# Reshaping an antibody against Treponema chorismate mutase

Our target was chorismate mutase from Treponema, an enzyme that converts chorismate to prephenate.

Target sequence: MQKRLYSIRGASCAENTAESITDAVREMCSKLFRENSISGDDIVNIIFSMTADLDALNAATALRRADTGTDTSSVPLFTAQEASIKGMLPKVIRVMITAYLPEGTKVKPVYINGAQALRPDFAQS

Starting antibody variable domains: VH: QLQLQESGPGLVKPSETLTLTCTVSGGSISSSNYFWVWIRQPPGKGLEWIGHILYNGITFYNPSLKSRVTVSVDTSKNQFSLKLNSVAATDTALYYCARDNLGSDDWGIDIWGQGTLVTVSS VL: QSALTQPASVSGSPGQSITISCTGTSSDIGALDLVSWYQQHPGKAPELMIYKVSNRPSGVSDRFSGSKSGNTASLTISGLQAEDEADYYCSSFTISLSEVFGGGTKLTVL

Folding the sequences together gives this model.
Amino acid sequence: MQKRLYSIRGASCAENTAESITDAVREMCSKLFRENSISGDDIVNIIFSMTADLDALNAATALRRADTGTDTSSVPLFTAQEASIKGMLPKVIRVMITAYLPEGTKVKPVYINGAQALRPDFAQS
Amino acid sequence: QLQLQESGPGLVKPSETLTLTCTVSGGSISSSNYFWVWIRQPPGKGLEWIGHILYNGITFYNPSLKSRVTVSVDTSKNQFSLKLNSVAATDTALYYCARDNLGSDDWGIDIWGQGTLVTVSS
Amino acid sequence: QSALTQPASVSGSPGQSITISCTGTSSDIGALDLVSWYQQHPGKAPELMIYKVSNRPSGVSDRFSGSKSGNTASLTISGLQAEDEADYYCSSFTISLSEVFGGGTKLTVL
Repeated sequence: MQKRLYSIRGASCAENTAESITDAVREMCSKLFRENSISGDDIVNIIFSMTADLDALNAATALRRADTGTDTSSVPLFTAQEASIKGMLPKVIRVMITAYLPEGTKVKPVYINGAQALRPDFAQS
Repeated sequence: QLQLQESGPGLVKPSETLTLTCTVSGGSISSSNYFWVWIRQPPGKGLEWIGHILYNGITFYNPSLKSRVTVSVDTSKNQFSLKLNSVAATDTALYYCARDNLGSDDWGIDIWGQGTLVTVSS
Repeated sequence: QSALTQPASVSGSPGQSITISCTGTSSDIGALDLVSWYQQHPGKAPELMIYKVSNRPSGVSDRFSGSKSGNTASLTISGLQAEDEADYYCSSFTISLSEVFGGGTKLTVL
């Protein structure tokens, strides 16, 4: 079976505490891995962004500590601060997973905990 | 079938704290796809959004009420609550709890409680 | 200031079409396609009629339709009937994930 690279996106709101950030990252990533049948060995990288009001814990650190049911210990992780642009939503952690999946896969993004209100990149419909 | 029921005092004295509880039955409060909402309607006036909460405790409030309001959730009791501090006569209103559905195919405040009237009077 | 603006009242005769406007800002209606409309009969809780600008929940008559242009959303009721006499509220999410209601419109069927 041929595999191709896909980008799979997610977002979740969180409060600015280490516990809330960890819970949001765990829930969001667990759903992304399960709903897209992502194996840890197929992940190229995981990139997070966090709004400036979320500075209590790095989302990549949160993923390292979380039990998602998928082993990502060897996966390169990176976290960026979301640019402070007029009209951007507060309290949001975003994620992009680059992974190999079978060709023809219909990727299923995950928007939870209020992030469902985001714009059309929402795959929300 | 999921239902919402408000409970709390019908009369509160000025400067005291109003506490209301909403009990969710026929379904679970624990979902990342719902906001649990408080809305009020002063007699003869329009609807005013007070705030809403996710099952994991994340809150958003009406900026005009934020200094006085706290919304909380107790998933073990399948309940969420409103606390409004320092009430005045202008806080007299019919108070609704509601569910805001954030689903892909369904959306909006699709389940409302019957409302409970709260009067602020000496 | 941040409340959505609706006309205080509108009226129509049975069988006519009427439109209720709802004007907001670039931070709510103008930014997001998350406008809802609610019908409220006297003594009753509001009922969801339209969501995401133009969608009807199951059980809502196709006489109710919604649209949006820029910062203004509209609810149109065609084939007006006596039971349509009620108060109507629009709402929108804001970009800060709060919600705002319009002031309400009383519809009278003559």

The site combined target residues C13 to E15, the helical E27, the loop around G87 to K91, and the stretch from I112 toward the chain's end. Numbering runs sequentially along each chain, not by an antibody scheme.

All structures and outcomes here were computed by comparing predicted interfaces, and none was measured. Each round made its swaps on the best design so far, the template.

## Round 1

We began with heavy-chain L102S + light-chain L97Y. These leucines rested on target Q116 and L89, respectively. Predicted binding was much weaker, and no reliable pose emerged, so contacts could not tell us which swap mattered.

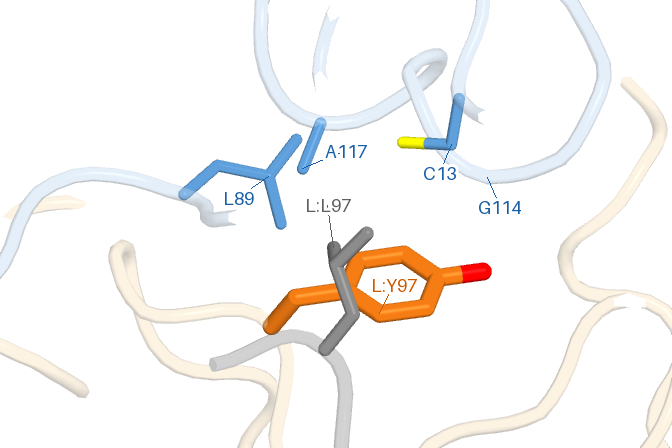
Light-chain L97Y, with the old side chain gray, the new one orange, and target C13, L89, G114 and A117 blue. Here and below, any dashes link polar atoms that lie close in one sampled model; the text follows the consensus of the predictions, so the two can differ.

## Round 2

Heavy-chain L54M+L102T replaced leucines lying against target N113 and Q116. Predicted binding was essentially unchanged, and the template stayed. In a shifted pose, methionine still met N113, while threonine touched Q116 and hydrogen-bonded to it. Gains and losses across the interface may have cancelled.

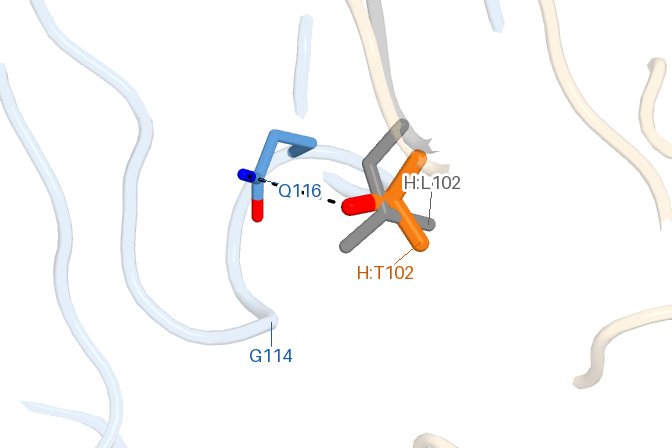
Heavy-chain L102T beside target G114 and Q116.

## Round 3

Next came heavy-chain G103T+S104G + light-chain L32Y. The glycine had no stable partner, the serine grazed target S125, and the leucine grazed target A117. Predicted binding grew stronger, and this became the template.

Heavy-chain T103 formed a backbone-to-backbone hydrogen bond with target Q124, while heavy-chain G104 skimmed target P120, F122 and A123. Light-chain Y32 lay against target L89 and hydrogen-bonded to the G87 backbone. Glycine's flexibility may have let the heavy-chain loop pair with the target's tail, though the tyrosine could also have contributed.

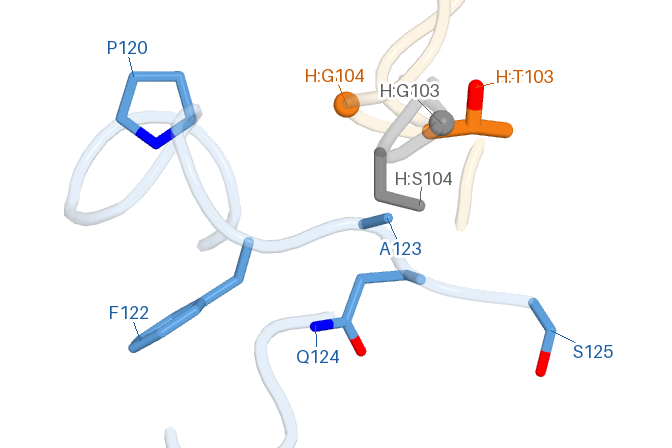
Heavy-chain G103T+S104G with target P120 and F122 to S125.

## Round 4

In heavy-chain S31D+Y55V, the serine had no lasting contact, whereas the tyrosine hydrogen-bonded to target E27. The pair made predicted binding far weaker, and the complex could not be placed with confidence. Valine cannot supply that bond, which is one plausible cause; the added negative charge is another.

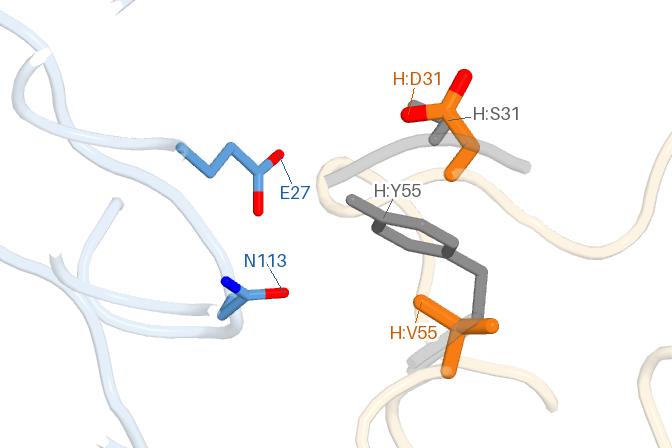
Heavy-chain S31D+Y55V with target E27 and N113.

## Round 5

Heavy-chain L54Y+Y55S changed the leucine against target N113 and the tyrosine bonded to target E27. Predicted binding was again much weaker, with no trustworthy pose. Serine keeps a hydroxyl but probably lacks the reach, and a ring next door may have crowded the site.

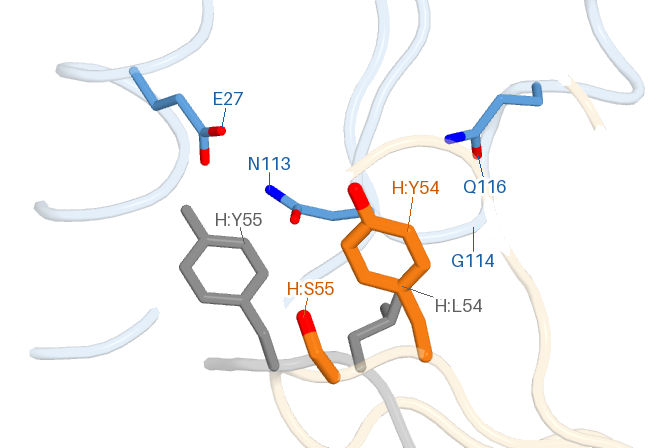
Heavy-chain L54Y+Y55S with target E27, N113, G114 and Q116.

## Round 6

Consider heavy-chain S32F + light-chain Y32T. The serine hydrogen-bonded to target E27, touched I112, and held N113 and Q116 through its backbone. The tyrosine engaged target G87 and L89. Predicted binding stayed about level, so neither swap was kept.

Phenylalanine preserved the backbone bonds and, in place of the E27 bond, spread over target K31, I112 and N113. Threonine made no steady contact. Extra packing on one side perhaps offset the loss on the other.

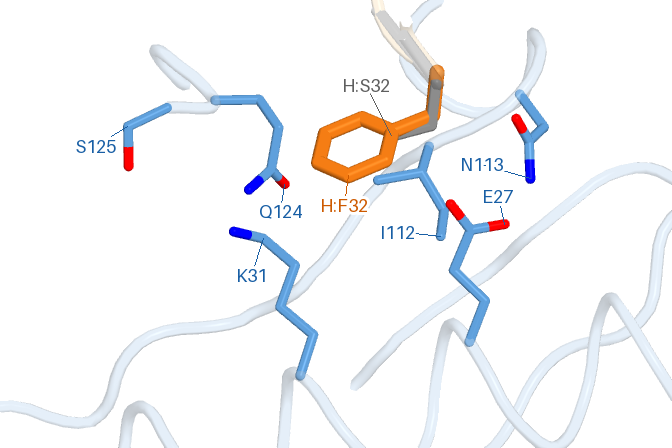
Heavy-chain S32F among target E27, K31, I112 and N113.

## Round 7

Heavy-chain D105T + light-chain I95E altered an aspartate brushing target A123 and an isoleucine resting on target G87. The result was stronger predicted binding, and both swaps entered the template.

Threonine still only brushed A123. Glutamate lay against target K86 and G87 and hydrogen-bonded to the G87 backbone. An acid beside a lysine makes chemical sense, although its effect was not isolated. Heavy-chain S32 lost its bond to target E27, suggesting that bond was dispensable.

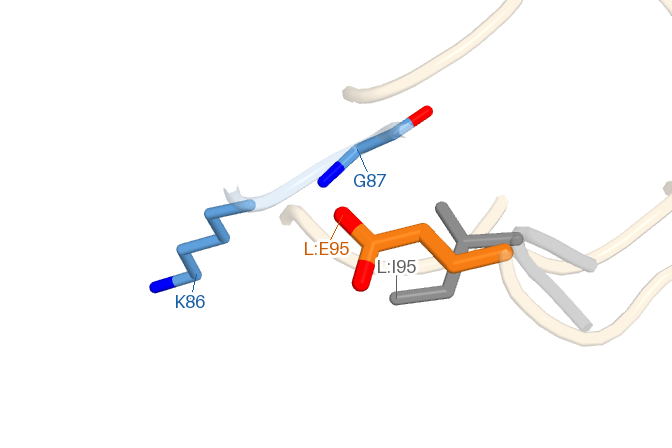
Light-chain I95E beside target K86 and G87.

## Round 8

This round combined heavy-chain I58L+L102F+W107Y. The isoleucine covered target C13 to E15, the leucine met Q116, and the tryptophan spanned Q116, A117 and P120. Predicted binding became far weaker.

The pose moved. The new leucine kept the same partners and phenylalanine gained some, but tyrosine left the tryptophan's patch for target F122. Heavy-chain T59 also lost its backbone bond to target K91. Local gains apparently could not repay the wider rearrangement.

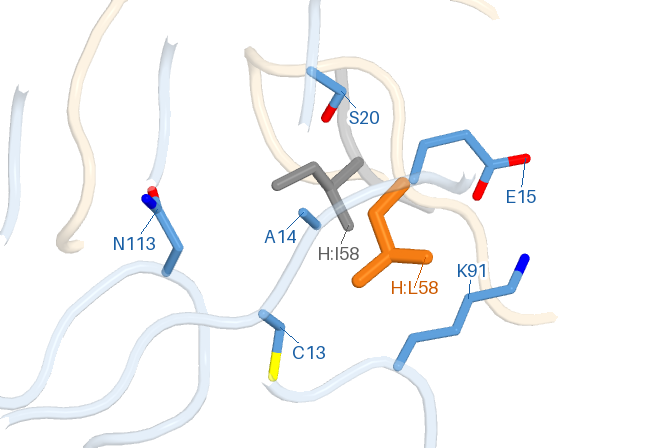
Heavy-chain I58L with target C13, A14, E15 and K91.

## Round 9

Heavy-chain S32G + light-chain E95I replaced a serine contacting target I112, N113 and Q116, and the glutamate at target K86 and G87. Predicted binding weakened.

Glycine retained only the backbone bond to Q116. Isoleucine touched target G87 and M88 but made no hydrogen bond. Both positions gave up polar anchoring, so either could have been responsible.

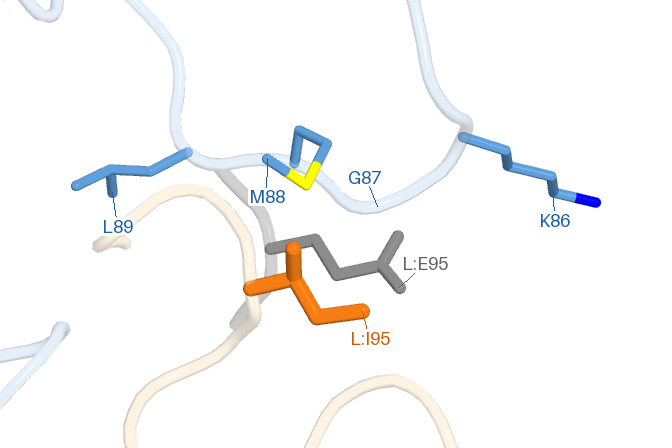
Light-chain E95I along target K86 to L89.

## Round 10

With heavy-chain F35H+I58Q, the old residues sat against target G114 and C13 to E15, respectively. Much weaker predicted binding followed, without a dependable pose to inspect. Both swaps put polar groups where nonpolar ones had packed, which these surfaces may not accommodate.

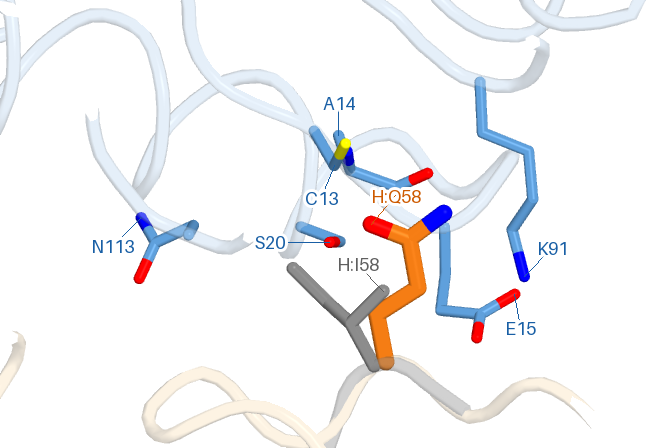
Heavy-chain I58Q, laid onto the template's pose, with target C13, A14, E15 and K91.

## Round 11

Then came heavy-chain N56G+G104S + light-chain S26R. The old contacts were all faint: asparagine with target E27 and N113, glycine with P120 and F122, and serine with K86. Predicted binding came out weaker.

Heavy-chain G56 and light-chain R26 found no stable partners. Heavy-chain S104 hydrogen-bonded to the target A123 backbone, but heavy-chain T103 lost its bond to target Q124. That may have been a poor exchange.

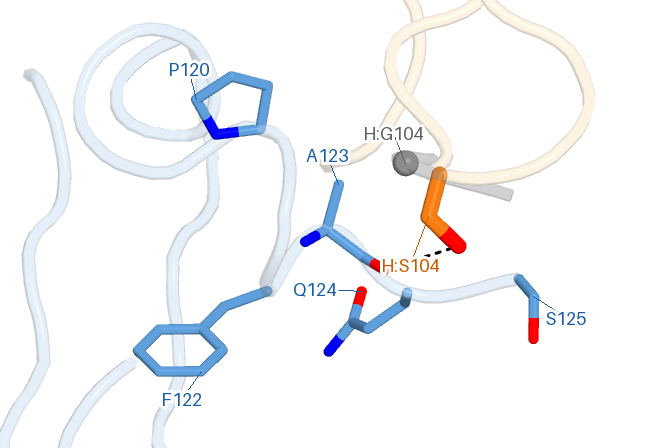
Heavy-chain G104S with target P120, F122, A123 and Q124.

## Round 12

Heavy-chain W107F + light-chain S96D changed the tryptophan across target Q116, A117 and P120, and a serine just reaching target P90. Together they gave weaker predicted binding.

Aspartate settled against P90, but phenylalanine reached only P120. As with the earlier tyrosine, a smaller ring seemed unable to cover the tryptophan's patch, though the aspartate may share the blame.

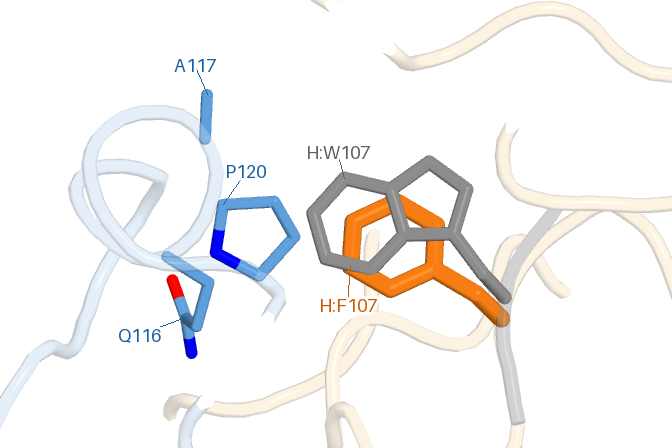
Heavy-chain W107F with target Q116, A117 and P120.

## Round 13

In heavy-chain G104S + light-chain S96G, the original glycine skimmed target P120 and F122, and the original serine skimmed P90. Predicted binding was weaker than the template's.

Light-chain G96 remained a marginal contact. Heavy-chain S104 again bonded to the target A123 backbone, and the neighbouring bond to target Q124 again vanished. Seeing this with different accompanying swaps strengthened the case for glycine at heavy-chain 104.

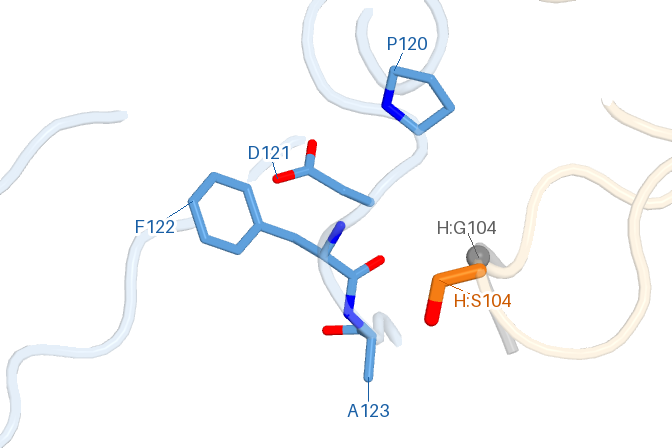
Heavy-chain G104S beside target P120 to A123.

## Round 14

Heavy-chain Y55H+T103M replaced the hydrogen-bond partners of target E27 and Q124. This left predicted binding much weaker.

Both bonds disappeared, leaving only glancing contacts. Histidine was probably too short to stand in for tyrosine. The Q124 bond had used backbone atoms, but threonine's branched side chain may have helped position them.

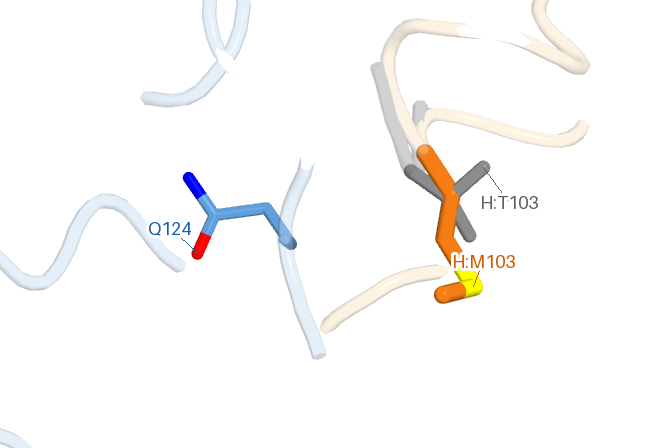
Heavy-chain T103M beside target Q124.

## Round 15

Light-chain A31G+L97N changed an alanine with no steady contact and a leucine against target L89 and P90. Predicted binding strengthened, and the template took both swaps.

Glycine made no steady contact either. Asparagine kept touching L89 and added a hydrogen bond to the target G114 backbone, while light-chain F93 also reached L89. A compact amide seemed to suit this mix of nonpolar side chain and polar backbone, although an indirect effect of the glycine remained possible.

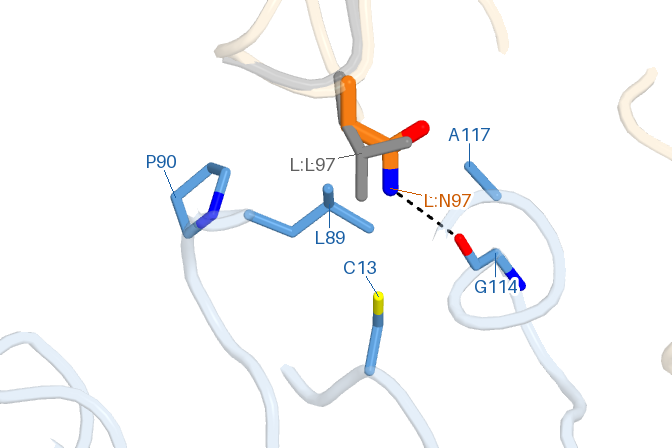
Light-chain L97N with target L89, P90 and G114.

## Round 16

Heavy-chain G104I + light-chain L34N replaced the glycine skimming target P120, F122 and A123, and a leucine on target A117 and P120. Predicted binding turned far weaker.

Isoleucine met target R119, asparagine held nothing steadily, and the backbone bond to target Q124 broke once more. Added bulk in the loop and lost nonpolar packing were both plausible causes.

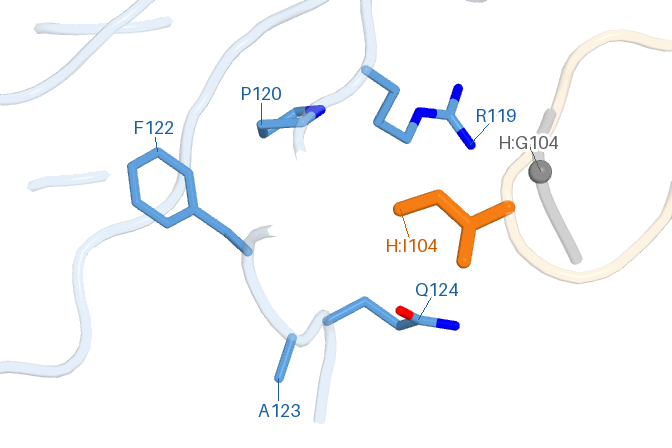
Heavy-chain G104I with target R119, P120, F122, A123 and Q124.

## Round 17

Heavy-chain L54K + light-chain F93R exchanged a leucine on target N113 and a phenylalanine on target L89 and A117. Predicted binding was much weaker, and no credible pose was found. Burying positive charges at these packing positions would probably be costly.

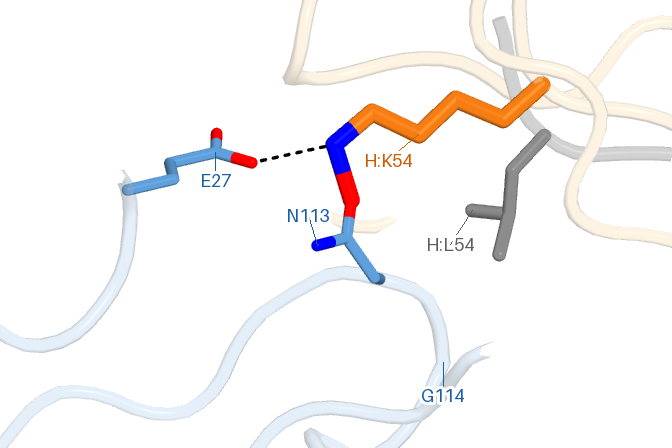
Heavy-chain L54K with target E27, N113 and G114.

## What the predictions favored

The best design was the template from round 15, with far stronger predicted binding than the start. It carried heavy-chain G103T+S104G+D105T and light-chain A31G+L32Y+I95E+L97N.

Its sequence: VH: QLQLQESGPGLVKPSETLTLTCTVSGGSISSSNYFWVWIRQPPGKGLEWIGHILYNGITFYNPSLKSRVTVSVDTSKNQFSLKLNSVAATDTALYYCARDNLTGTDWGIDIWGQGTLVTVSS VL: QSALTQPASVSGSPGQSITISCTGTSSDIGGYDLVSWYQQHPGKAPELMIYKVSNRPSGVSDRFSGSKSGNTASLTISGLQAEDEADYYCSSFTESNSEVFGGGTKLTVL

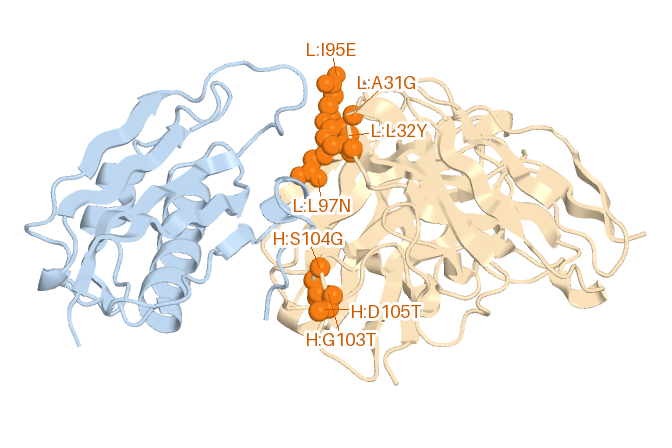
The final complex, with the target pale blue, the antibody pale orange, and side chains that differ from the start as orange spheres.

So what did this target want? Because swaps always came in groups, the preferences are inferences. The predictions favored a nonpolar foundation: heavy-chain F35 and L54 on target G114 and N113, heavy-chain I58 on target C13 to E15, and heavy-chain W107 with light-chain L34 and F93 around target A117. They also favored a long hydrogen-bond donor, heavy-chain Y55, facing target E27, and a residue at heavy-chain 32 that kept its backbone paired with target N113, as serine and phenylalanine did.

Around that foundation, every predicted gain came with a new hydrogen bond to the target's backbone. The favored arrangement put heavy-chain T103, followed by glycine, at target Q124, light-chain Y32 and E95 at target G87, and light-chain N97 at target G114.

The predictions argued against shortening heavy-chain Y55, shrinking heavy-chain W107, adding a side chain at heavy-chain 104, or putting polar or charged groups into the nonpolar foundation.